User: The target is MOCS2A from Neoheterodontei: MGELVKITVLFFAKSRELVGNKSSELEVKSDVRPTDLLQSIISKHNSLQILSGSLLLSINEDYVDINSEEIVSLKSGDTVAVIPPISGG

The starting antibody Fv, numbered sequentially along each chain, is: VH: QVQLVQSGSEVKKPGASVKVSCKASGYKFIGKLISWVRQAPGQGLEWMGWINPVTGTTKYGNNLQGRVTVTTDTSTATAYMEVRSLTSDDTAVYYCARAGGLFSKTGLDVWGQGTLVTVSS VL: DVVMTQSPLSLPVTLGQPASISCRSSQSLVDEDGNNLLNWFQQRPGQSPRRLIYKASNRSSGVPDRFSGSGSGTTFTLKISRVEAEDVGIYYCMQSFDPRQTFGQGTKVEIK

Here is the predicted structure of the unmutated complex.
């Protein structure tokens, strides 16, 4: 079992509407690829699947390249935002 | 020591184009939007647009009539702003600035030193 | 576009006295989480602007506590409790609610 950390996931606009809450808590491995992190969030909140391929992520208010092979390091208390396909903001 | 360093001043003739560079350092370049703001002599600040370096997505001000293109080169952590079909009304100091927070919710937290572009006939 | 209107446009002040600058927006700047997305900038003579206040009332790092911001919805105020010589310059409000951001006209603060 790898190290698990508890993060807060924030939803905005269409993603908030689809999930029905402004936030959610999730346990994830502390070292993950961005695409695996996004998939974990979608697995918990299946309604987001209709936006799959167009969602952006941020970690602690920094935008993240979903397609990067770079491992991100998370710690408990980190915030991850799920950003729907709006004009880059 | 977050820093935005811009290219030097330029003198241009009407009808030409200008491209200003903005080199970022001290933070993760792709994590933040970059905005461009200009200021004509004796005038206020005019927001020109922003770019998201992750996606290349842009938003421009309504007054620019499609003459402005903003781009980035993530390998060099550099943003660029180009104004085409220059007129004397485009004489201004051009600033790049880093957006704060998601969706620029905390404004423009770090500014470049400014680049004077003079358009003279 | 969201129109930002500052008043006054020119503000002569006496050293050591308070100063107050008003900013009004053509629409509410409150986001879906209740944040007022209004920012204040200072531009000293010959310098780049710097951020003073974000989200209406939060002071940026390194900004003296004599600067404060207040307001909500469409009406916002920047206050300087005791003006110092280094406070001379032009002050701008800017809304970051709309993706197409807009500035107020600026308020020039001068020592009389």
């Amino acid at each position: 079992m790898g190290e698990l950390v508890k993060i807060t996931v924030l939803f905005f606009a269409k993603s908030r509407e689809l999930v029905g809450n402004k936030s959610s808590e999730l346990e994830v491995k502390s070292d993950v690829r961005p695409t695996d992190l996004l998939q974990s969030i979608i697995s918990k909140h299946n309604s987001l699947q209709i936006l799959s391929g167009s969602l952006l992520l941020s970690i602690n208010e920094d935008y993240v390249d979903i397609n990067s092979e770079e491992i991100v390091s998370l710690k408990s208390g980190d915030t991850v935002a799920v950003i729907p396909p709006i004009s880059g903001g | 020591q977050v820093q935005l360093v811009q290219s030097g001043s330029e003198v241009k003739k009407p009808g030409a184009s200008v491209k200003v560079s903005c080199k970022a350092s001290g933070y993760k370049f792709i994590g933040k939007l970059i905005s461009w703001v200009r200021q004509a002599p004796g005038q206020g600040l005019e927001w020109m647009g922003w770019i998201n370096p992750v996606t290349g997505t842009t938003k421009y001000g309504n007054n620019l009539q499609g003459r402005v293109t903003v781009t980035t080169d993530t390998s060099t952590a550099t943003a660029y702003m180009e104004v085409r079909s220059l007129t004397s009304d485009d004489t201004a100091v051009y600033y790049c600035a880093r957006a704060g927070g998601l969706f620029s919710k905390t404004g423009l937290d770090v500014w470049g030193q400014g680049t004077l572009v003079t358009v003279s006939s | 576009d969201v129109v930002m209107t500052q008043s006054p446009l020119s503000l002569p002040v006496t050293l050591g006295q308070p100063a107050s600058i008003s900013c009004r927006s053509s629409q509410s700047l409150v986001d879906e989480d209740g944040n007022n997305l209004l920012n204040w900038f200072q531009q000293r003579p010959g310098q780049s602007p710097r951020r003073l206040i974000y989200k209406a009332s939060n002071r940026s790092s390194g900004v003296p506590d004599r600067f404060s911001g207040s307001g909500s919805g469409t009406t916002f105020t920047l206050k300087i409790s005791r003006v110092e010589a280094e406070d001379v310059g032009i002050y701008y409000c800017m809304q970051s609610f709309d993706p197409r951001q807009t500035f107020g006209q600026g308020t020039k603060v001068e020592i009389k």

All structures and binding outcomes here are computed predictions, untested by experiment.

What does VH K32S do?

Reply: VH Lys32 forms a salt bridge with target Asp62. The mutant is predicted to bind much more weakly and cannot be placed reliably on the target. Serine is short and neutral, so losing the charge pair is the likely cause.

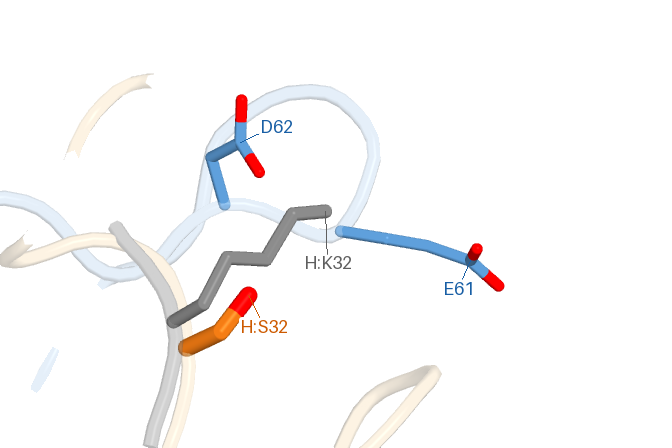
VH K32S beside target Glu61 and Asp62, with the old side chain gray, the new one orange and target residues blue. The close-ups each come from a single predicted structure, whose polar contacts are dashed; only those that persist from model to model count as bonds in the text.

User: What about VH W50Y/F103Q?

Reply: VH Trp50 grazes target Gly88 and Gly89. VH Phe103 rests against target Phe12 and Ile83, and its backbone hydrogen-bonds to target Tyr63. This pair is predicted to bind far more weakly, with no dependable binding geometry. Polar glutamine probably suits that hydrophobic patch poorly, though either mutation could be responsible.

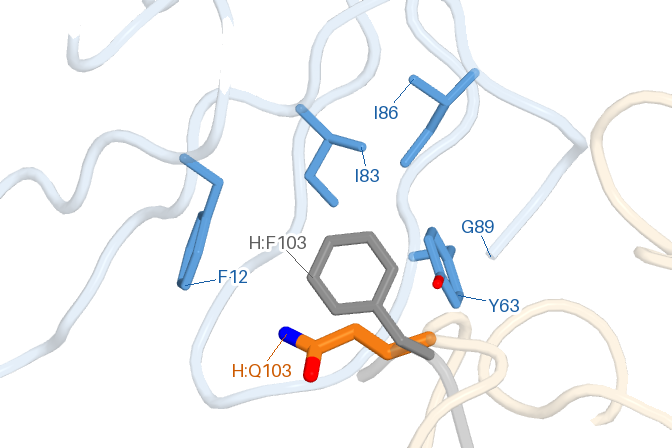
VH F103Q overlaid on the earlier design's pose, near target Phe12, Tyr63 and Ile83.

User: And VL F97L?

Reply: VL Phe97 makes no lasting contact with the target. Predicted binding is essentially unchanged. Leucine makes none either, which probably explains the tolerance. The starting Fv remains the working design.

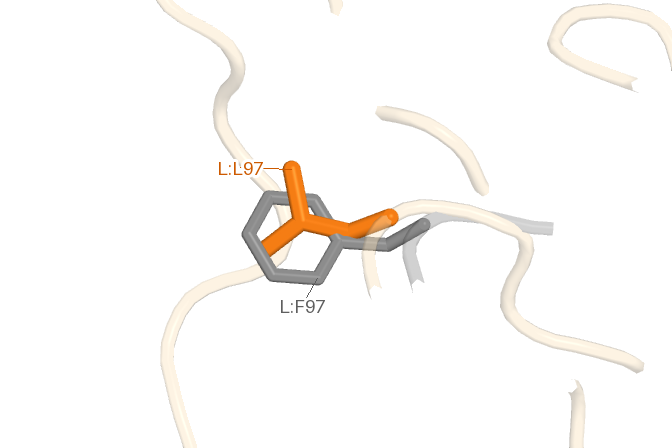
VL F97L, with no target residue close enough to draw.

User: How does VH V54Y/VL D33Y fare?

Reply: VH Val54 lies against target Tyr63, Val64 and Asp65, while VL Asp33 forms a salt bridge with target Arg16. The mutant is predicted to bind much more weakly. VH Tyr54 contacts target Val64, Asp65 and Ile66, and VL Tyr33 reaches target Leu10, Phe11, Phe12 and Lys22. However, the salt bridge disappears, as do the hydrogen bonds from VH Phe103 to target Tyr63 and from VL Glu32 to target Ala13. The bulky rings may shift the antibody away from more valuable interactions.

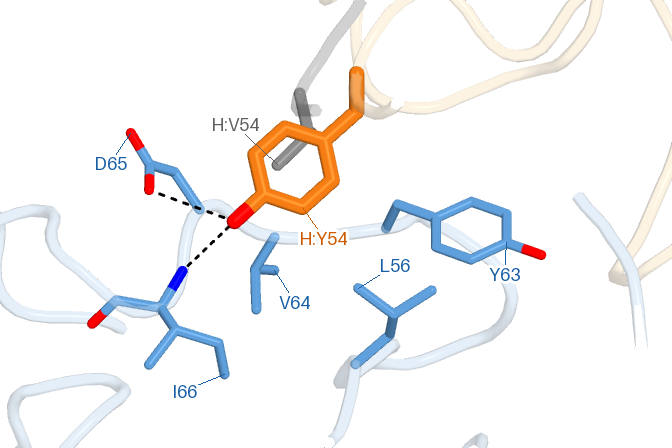
VH V54Y with target Tyr63, Val64, Asp65 and Ile66.

User: What happens with VH G31F?

Reply: VH Gly31 shares a backbone-to-backbone hydrogen bond with target Tyr63. Much weaker binding is predicted, and no trustworthy pose emerges. Such a close backbone approach may not accommodate a large side chain comfortably.

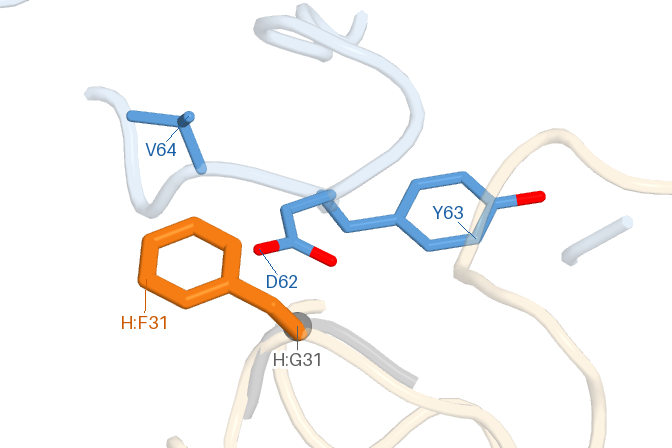
VH G31F overlaid on the earlier design's pose, beside target Asp62, Tyr63 and Val64.

User: And VH K59D/VL D33G?

Reply: VH Lys59 has no persistent target partner, whereas VL Asp33 pairs with target Arg16. This mutant is predicted to bind far more weakly. Neither new residue engages the target steadily, and VH Phe103 and VL Glu32 lose hydrogen bonds. Removing the salt bridge may loosen the surrounding interface, although the VH charge reversal could contribute.

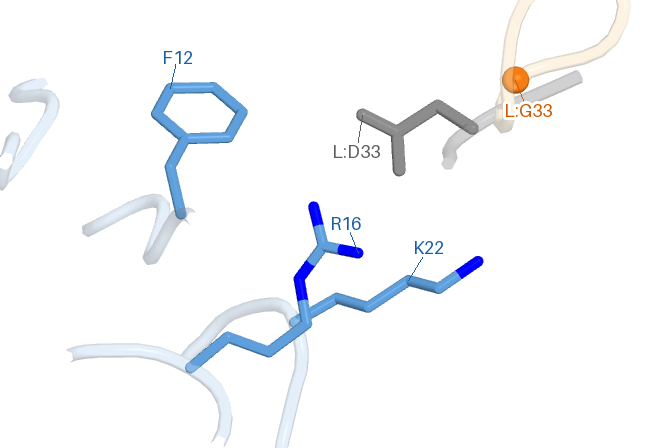
VL D33G with target Phe12, Arg16 and Lys22.

User: What does VH K32V/VL E32L do?

Reply: VH Lys32 pairs with target Asp62. VL Glu32 holds target Arg16 through a salt bridge, packing and a backbone hydrogen bond, and also bonds to the backbone of target Ala13. Predicted binding is much weaker, with no reliable placement. Hydrophobic side chains cannot reproduce either charge pair, which is the probable explanation.

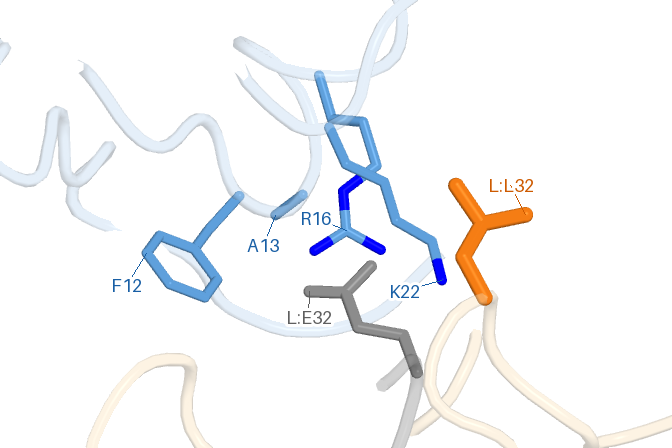
VL E32L near target Ala13 and Arg16.

User: How about VH L33F/S104L?

Reply: VH Leu33 sits against target Tyr63, and VH Ser104 has no consistent contact. The mutant is predicted to bind more tightly and becomes the working design. VH Phe33 touches both target Tyr63 and Ile86, while VH Leu104 finds no stable partner. Packing is lost between VH Thr55 and target Leu56, and between VH Leu102 and target Ser58. The ring's wider hydrophobic reach plausibly helps, but neither mutation is tested alone.

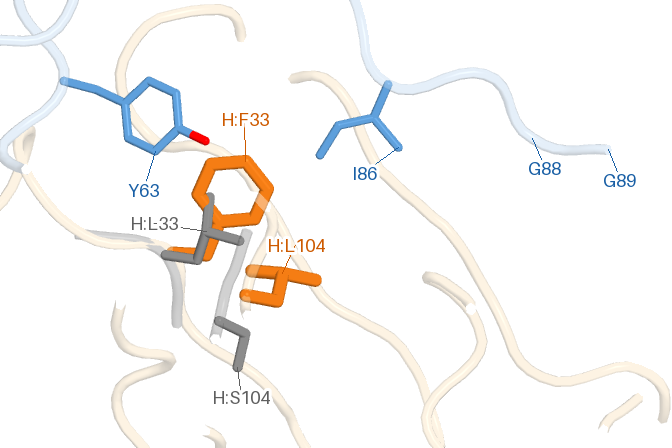
VH L33F/S104L with target Tyr63, Ile86, Gly88 and Gly89.

User: What comes of VH L102P?

Reply: VH Leu102 nestles against target Phe12, Glu61 and Tyr63. With proline, the Fv is predicted to bind more weakly than the working design. VH Pro102 packs only against target Ile83, although VH Lys32 gains a hydrogen bond to the backbone of target Glu61. Proline is probably too compact to cover the same surface, and it may constrain the loop.

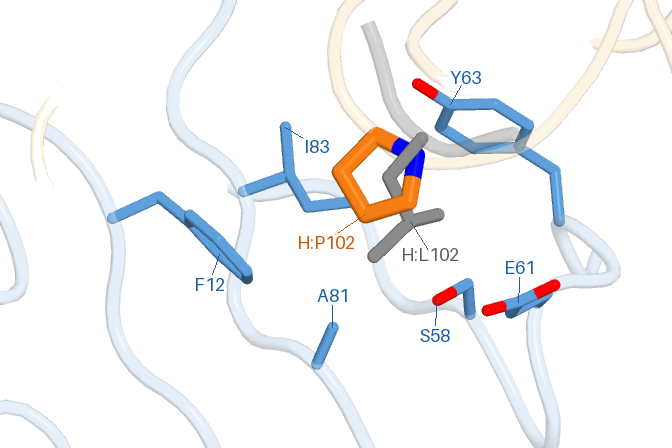
VH L102P among target Phe12, Glu61, Tyr63 and Ile83.

User: And VL D33R/P99M?

Reply: VL Asp33 pairs with target Arg16, and VL Pro99 leans on target Ile86. The prediction is weaker binding. VL Met99 keeps that packing, while VL Arg33 meets target Phe12 and bonds to the backbones of target Phe11 and Lys22. The salt bridge goes, along with the bond from VL Glu32 to target Ala13. Putting a positive charge near target Arg16 is the likelier culprit, though the pair leaves this open.

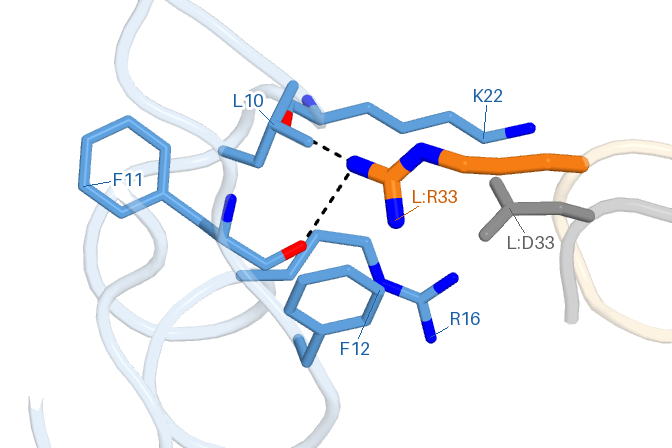
VL D33R with target Phe11, Phe12, Arg16 and Lys22.

User: What about VH L102F?

Reply: VH Leu102 contacts target Phe12, Glu61 and Tyr63. The mutant is predicted to bind more weakly. The ring adds target Leu10, Ser58 and Ala81 but leaves target Tyr63, which also loses its hydrogen bond to the VH Phe103 backbone. The extra bulk seems to displace the loop.

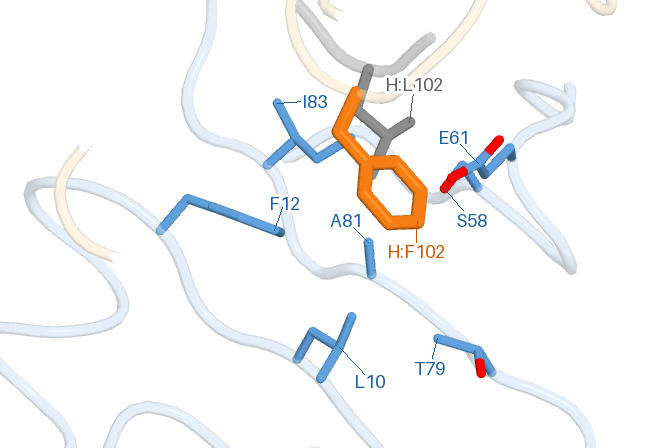
VH L102F among target Leu10, Phe12, Ser58, Glu61 and Ala81.

User: How does VH T55S/F103L fare?

Reply: VH Thr55 only brushes target Leu56. VH Phe103 covers target Phe12, Ile83 and Ile86, with its backbone bonded to target Tyr63. This pair is predicted to bind more tightly, so both mutations join the working design. The new residues keep the same contacts, and VH Lys32 gains a hydrogen bond to the backbone of target Glu61. That bond also appears in both VH Leu102 mutants, so the contacts do not clearly explain the gain.

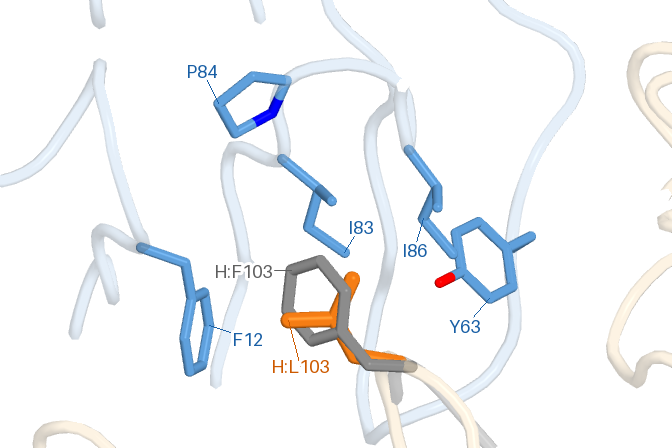
VH F103L with target Phe12, Tyr63, Ile83 and Ile86.

User: What happens with VH F33I/VL D33Y?

Reply: VH Phe33 spans target Tyr63 and Ile86, and VL Asp33 pairs with target Arg16. Far weaker binding is predicted, and the pose is uncertain. Shorter hydrophobic reach and the missing negative charge could both matter.

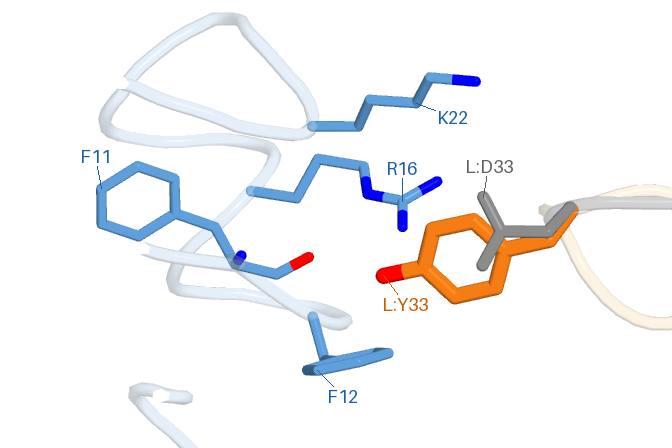
VL D33Y overlaid on the earlier design's pose, near target Phe12, Arg16 and Lys22.

User: And VH G31W/VL P99I?

Reply: VH Gly31 bonds to the backbone of target Tyr63, while VL Pro99 touches target Ile86. The mutant is predicted to bind much more weakly, without a convincing docked arrangement. Crowding by tryptophan would fit the VH G31F result, though the VL mutation may add to it.

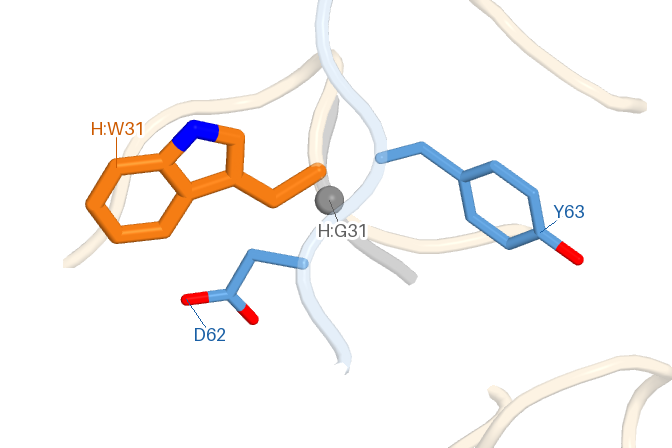
VH G31W beside target Asp62 and Tyr63.

User: What does VH N52L do?

Reply: VH Asn52 makes only glancing contact with target Leu56 and Tyr63. The leucine mutant is predicted to bind more tightly and becomes the working design. VH Leu52 settles against target Tyr63, while VH Val54 gives up its contact with that ring. A nonpolar side chain probably matches the aromatic surface better than an amide does.

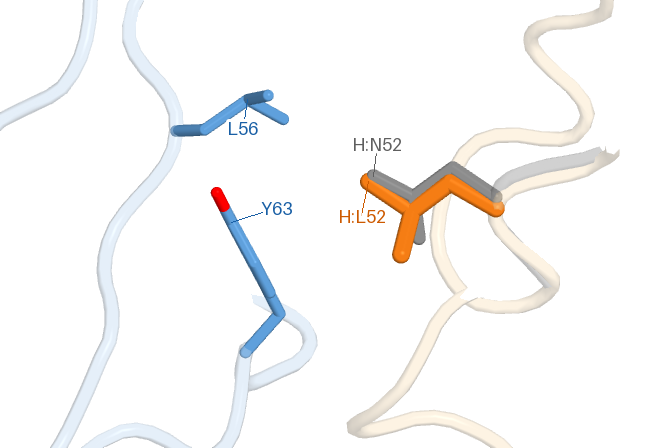
VH N52L with target Leu56 and Tyr63.

User: And VH L52M?

Reply: VH Leu52 rests on target Tyr63. The mutant is predicted to bind about as tightly, so leucine stays. Methionine reaches target Leu56 as well as Tyr63, and VH Thr58 gains a backbone hydrogen bond with target Gly89, but VH Lys59 loses its packing against target Gly88. Either medium-sized hydrophobic residue appears to serve.

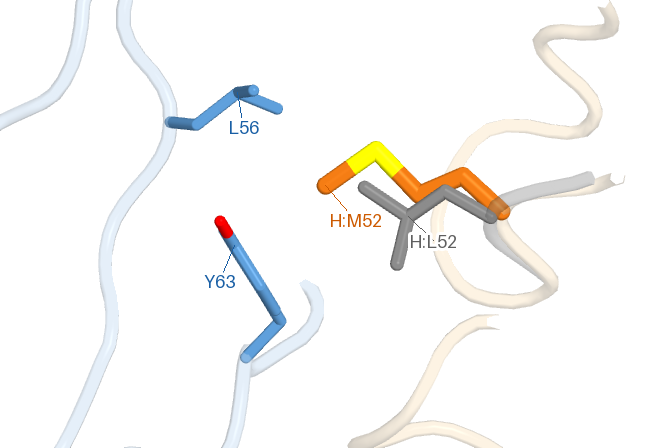
VH L52M with target Leu56 and Tyr63.

User: How about VH I30T/G31R?

Reply: VH Ile30 skims target Tyr63 and Asp65, and VH Gly31 bonds to the backbone of target Tyr63. Binding is predicted to be much weaker. VH Thr30 still grazes target Tyr63, while VH Arg31 keeps the backbone bond and lies against target Asp62 and Tyr63. However, VH Lys32 loses its bond to target Glu61. Arginine may disturb the neighboring lysine, although an effect of threonine cannot be excluded.

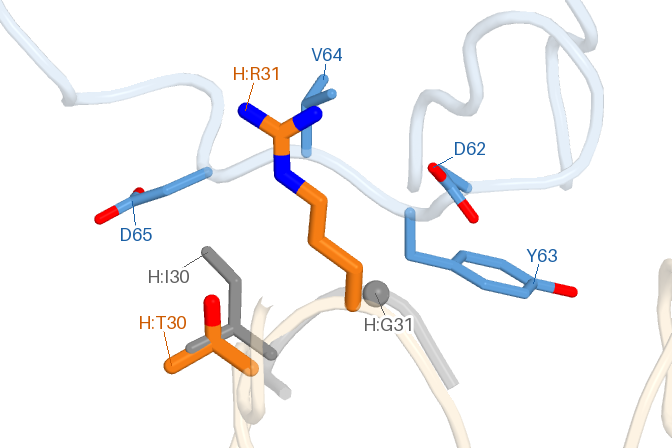
VH I30T/G31R with target Asp62, Tyr63, Val64 and Asp65.

User: What comes of VH L52F/G101N?

Reply: VH Leu52 contacts target Tyr63, and VH Gly101 just reaches target Glu61. The mutant is predicted to bind far more weakly. VH Phe52 spreads over target Leu56, Tyr63 and Ile86, and VH Asn101 hydrogen-bonds to target Glu61. Meanwhile, VH Val54 leaves target Val64 and Asp65, and the VH Leu103 backbone loses its bond to target Tyr63. Added bulk at either position may push the loops out of place.

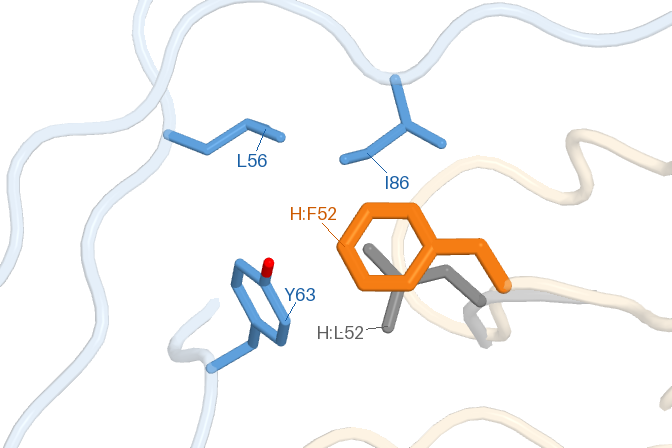
VH L52F with target Leu56, Tyr63 and Ile86.

User: Which design is best overall?

Reply: The working design carrying VH L33F/N52L/T55S/F103L/S104L, with VL unchanged. It is predicted to bind much more tightly than the start, and its interface is modelled with confidence.

Its sequence is: VH: QVQLVQSGSEVKKPGASVKVSCKASGYKFIGKFISWVRQAPGQGLEWMGWILPVSGTTKYGNNLQGRVTVTTDTSTATAYMEVRSLTSDDTAVYYCARAGGLLLKTGLDVWGQGTLVTVSS VL: DVVMTQSPLSLPVTLGQPASISCRSSQSLVDEDGNNLLNWFQQRPGQSPRRLIYKASNRSSGVPDRFSGSGSGTTFTLKISRVEAEDVGIYYCMQSFDPRQTFGQGTKVEIK

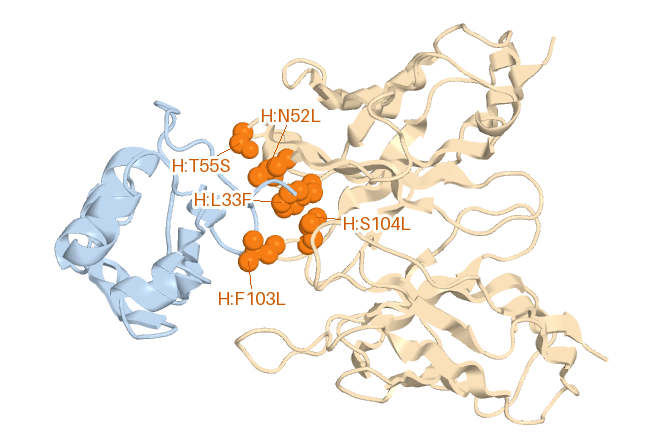
The final complex, with the target pale blue, the binder pale orange and side chains that differ from the start as orange spheres.

User: What does this target want from a binder?

Reply: The predictions favor a hydrophobic center over target Phe12, Tyr63, Ile83 and Ile86. It is supplied by VH Phe33, Leu102 and Leu103, with leucine or methionine at VH position 52. The leucines at VH 52 and 102 have support from single mutations, whereas the choices at VH 33 and 103 rest on paired ones.

Around that center, they favor complementary charges: VH Lys32 for target Asp62, and VL Glu32 and Asp33 for target Arg16, though those acids are only ever replaced alongside another mutation. They also favor preserving the hydrogen bonds from the backbones of VH Gly31 and Leu103 to target Tyr63.

They disfavor large side chains at VH 31, proline or phenylalanine at VH 102, and mutations that gain new contacts at the expense of those salt bridges or backbone bonds.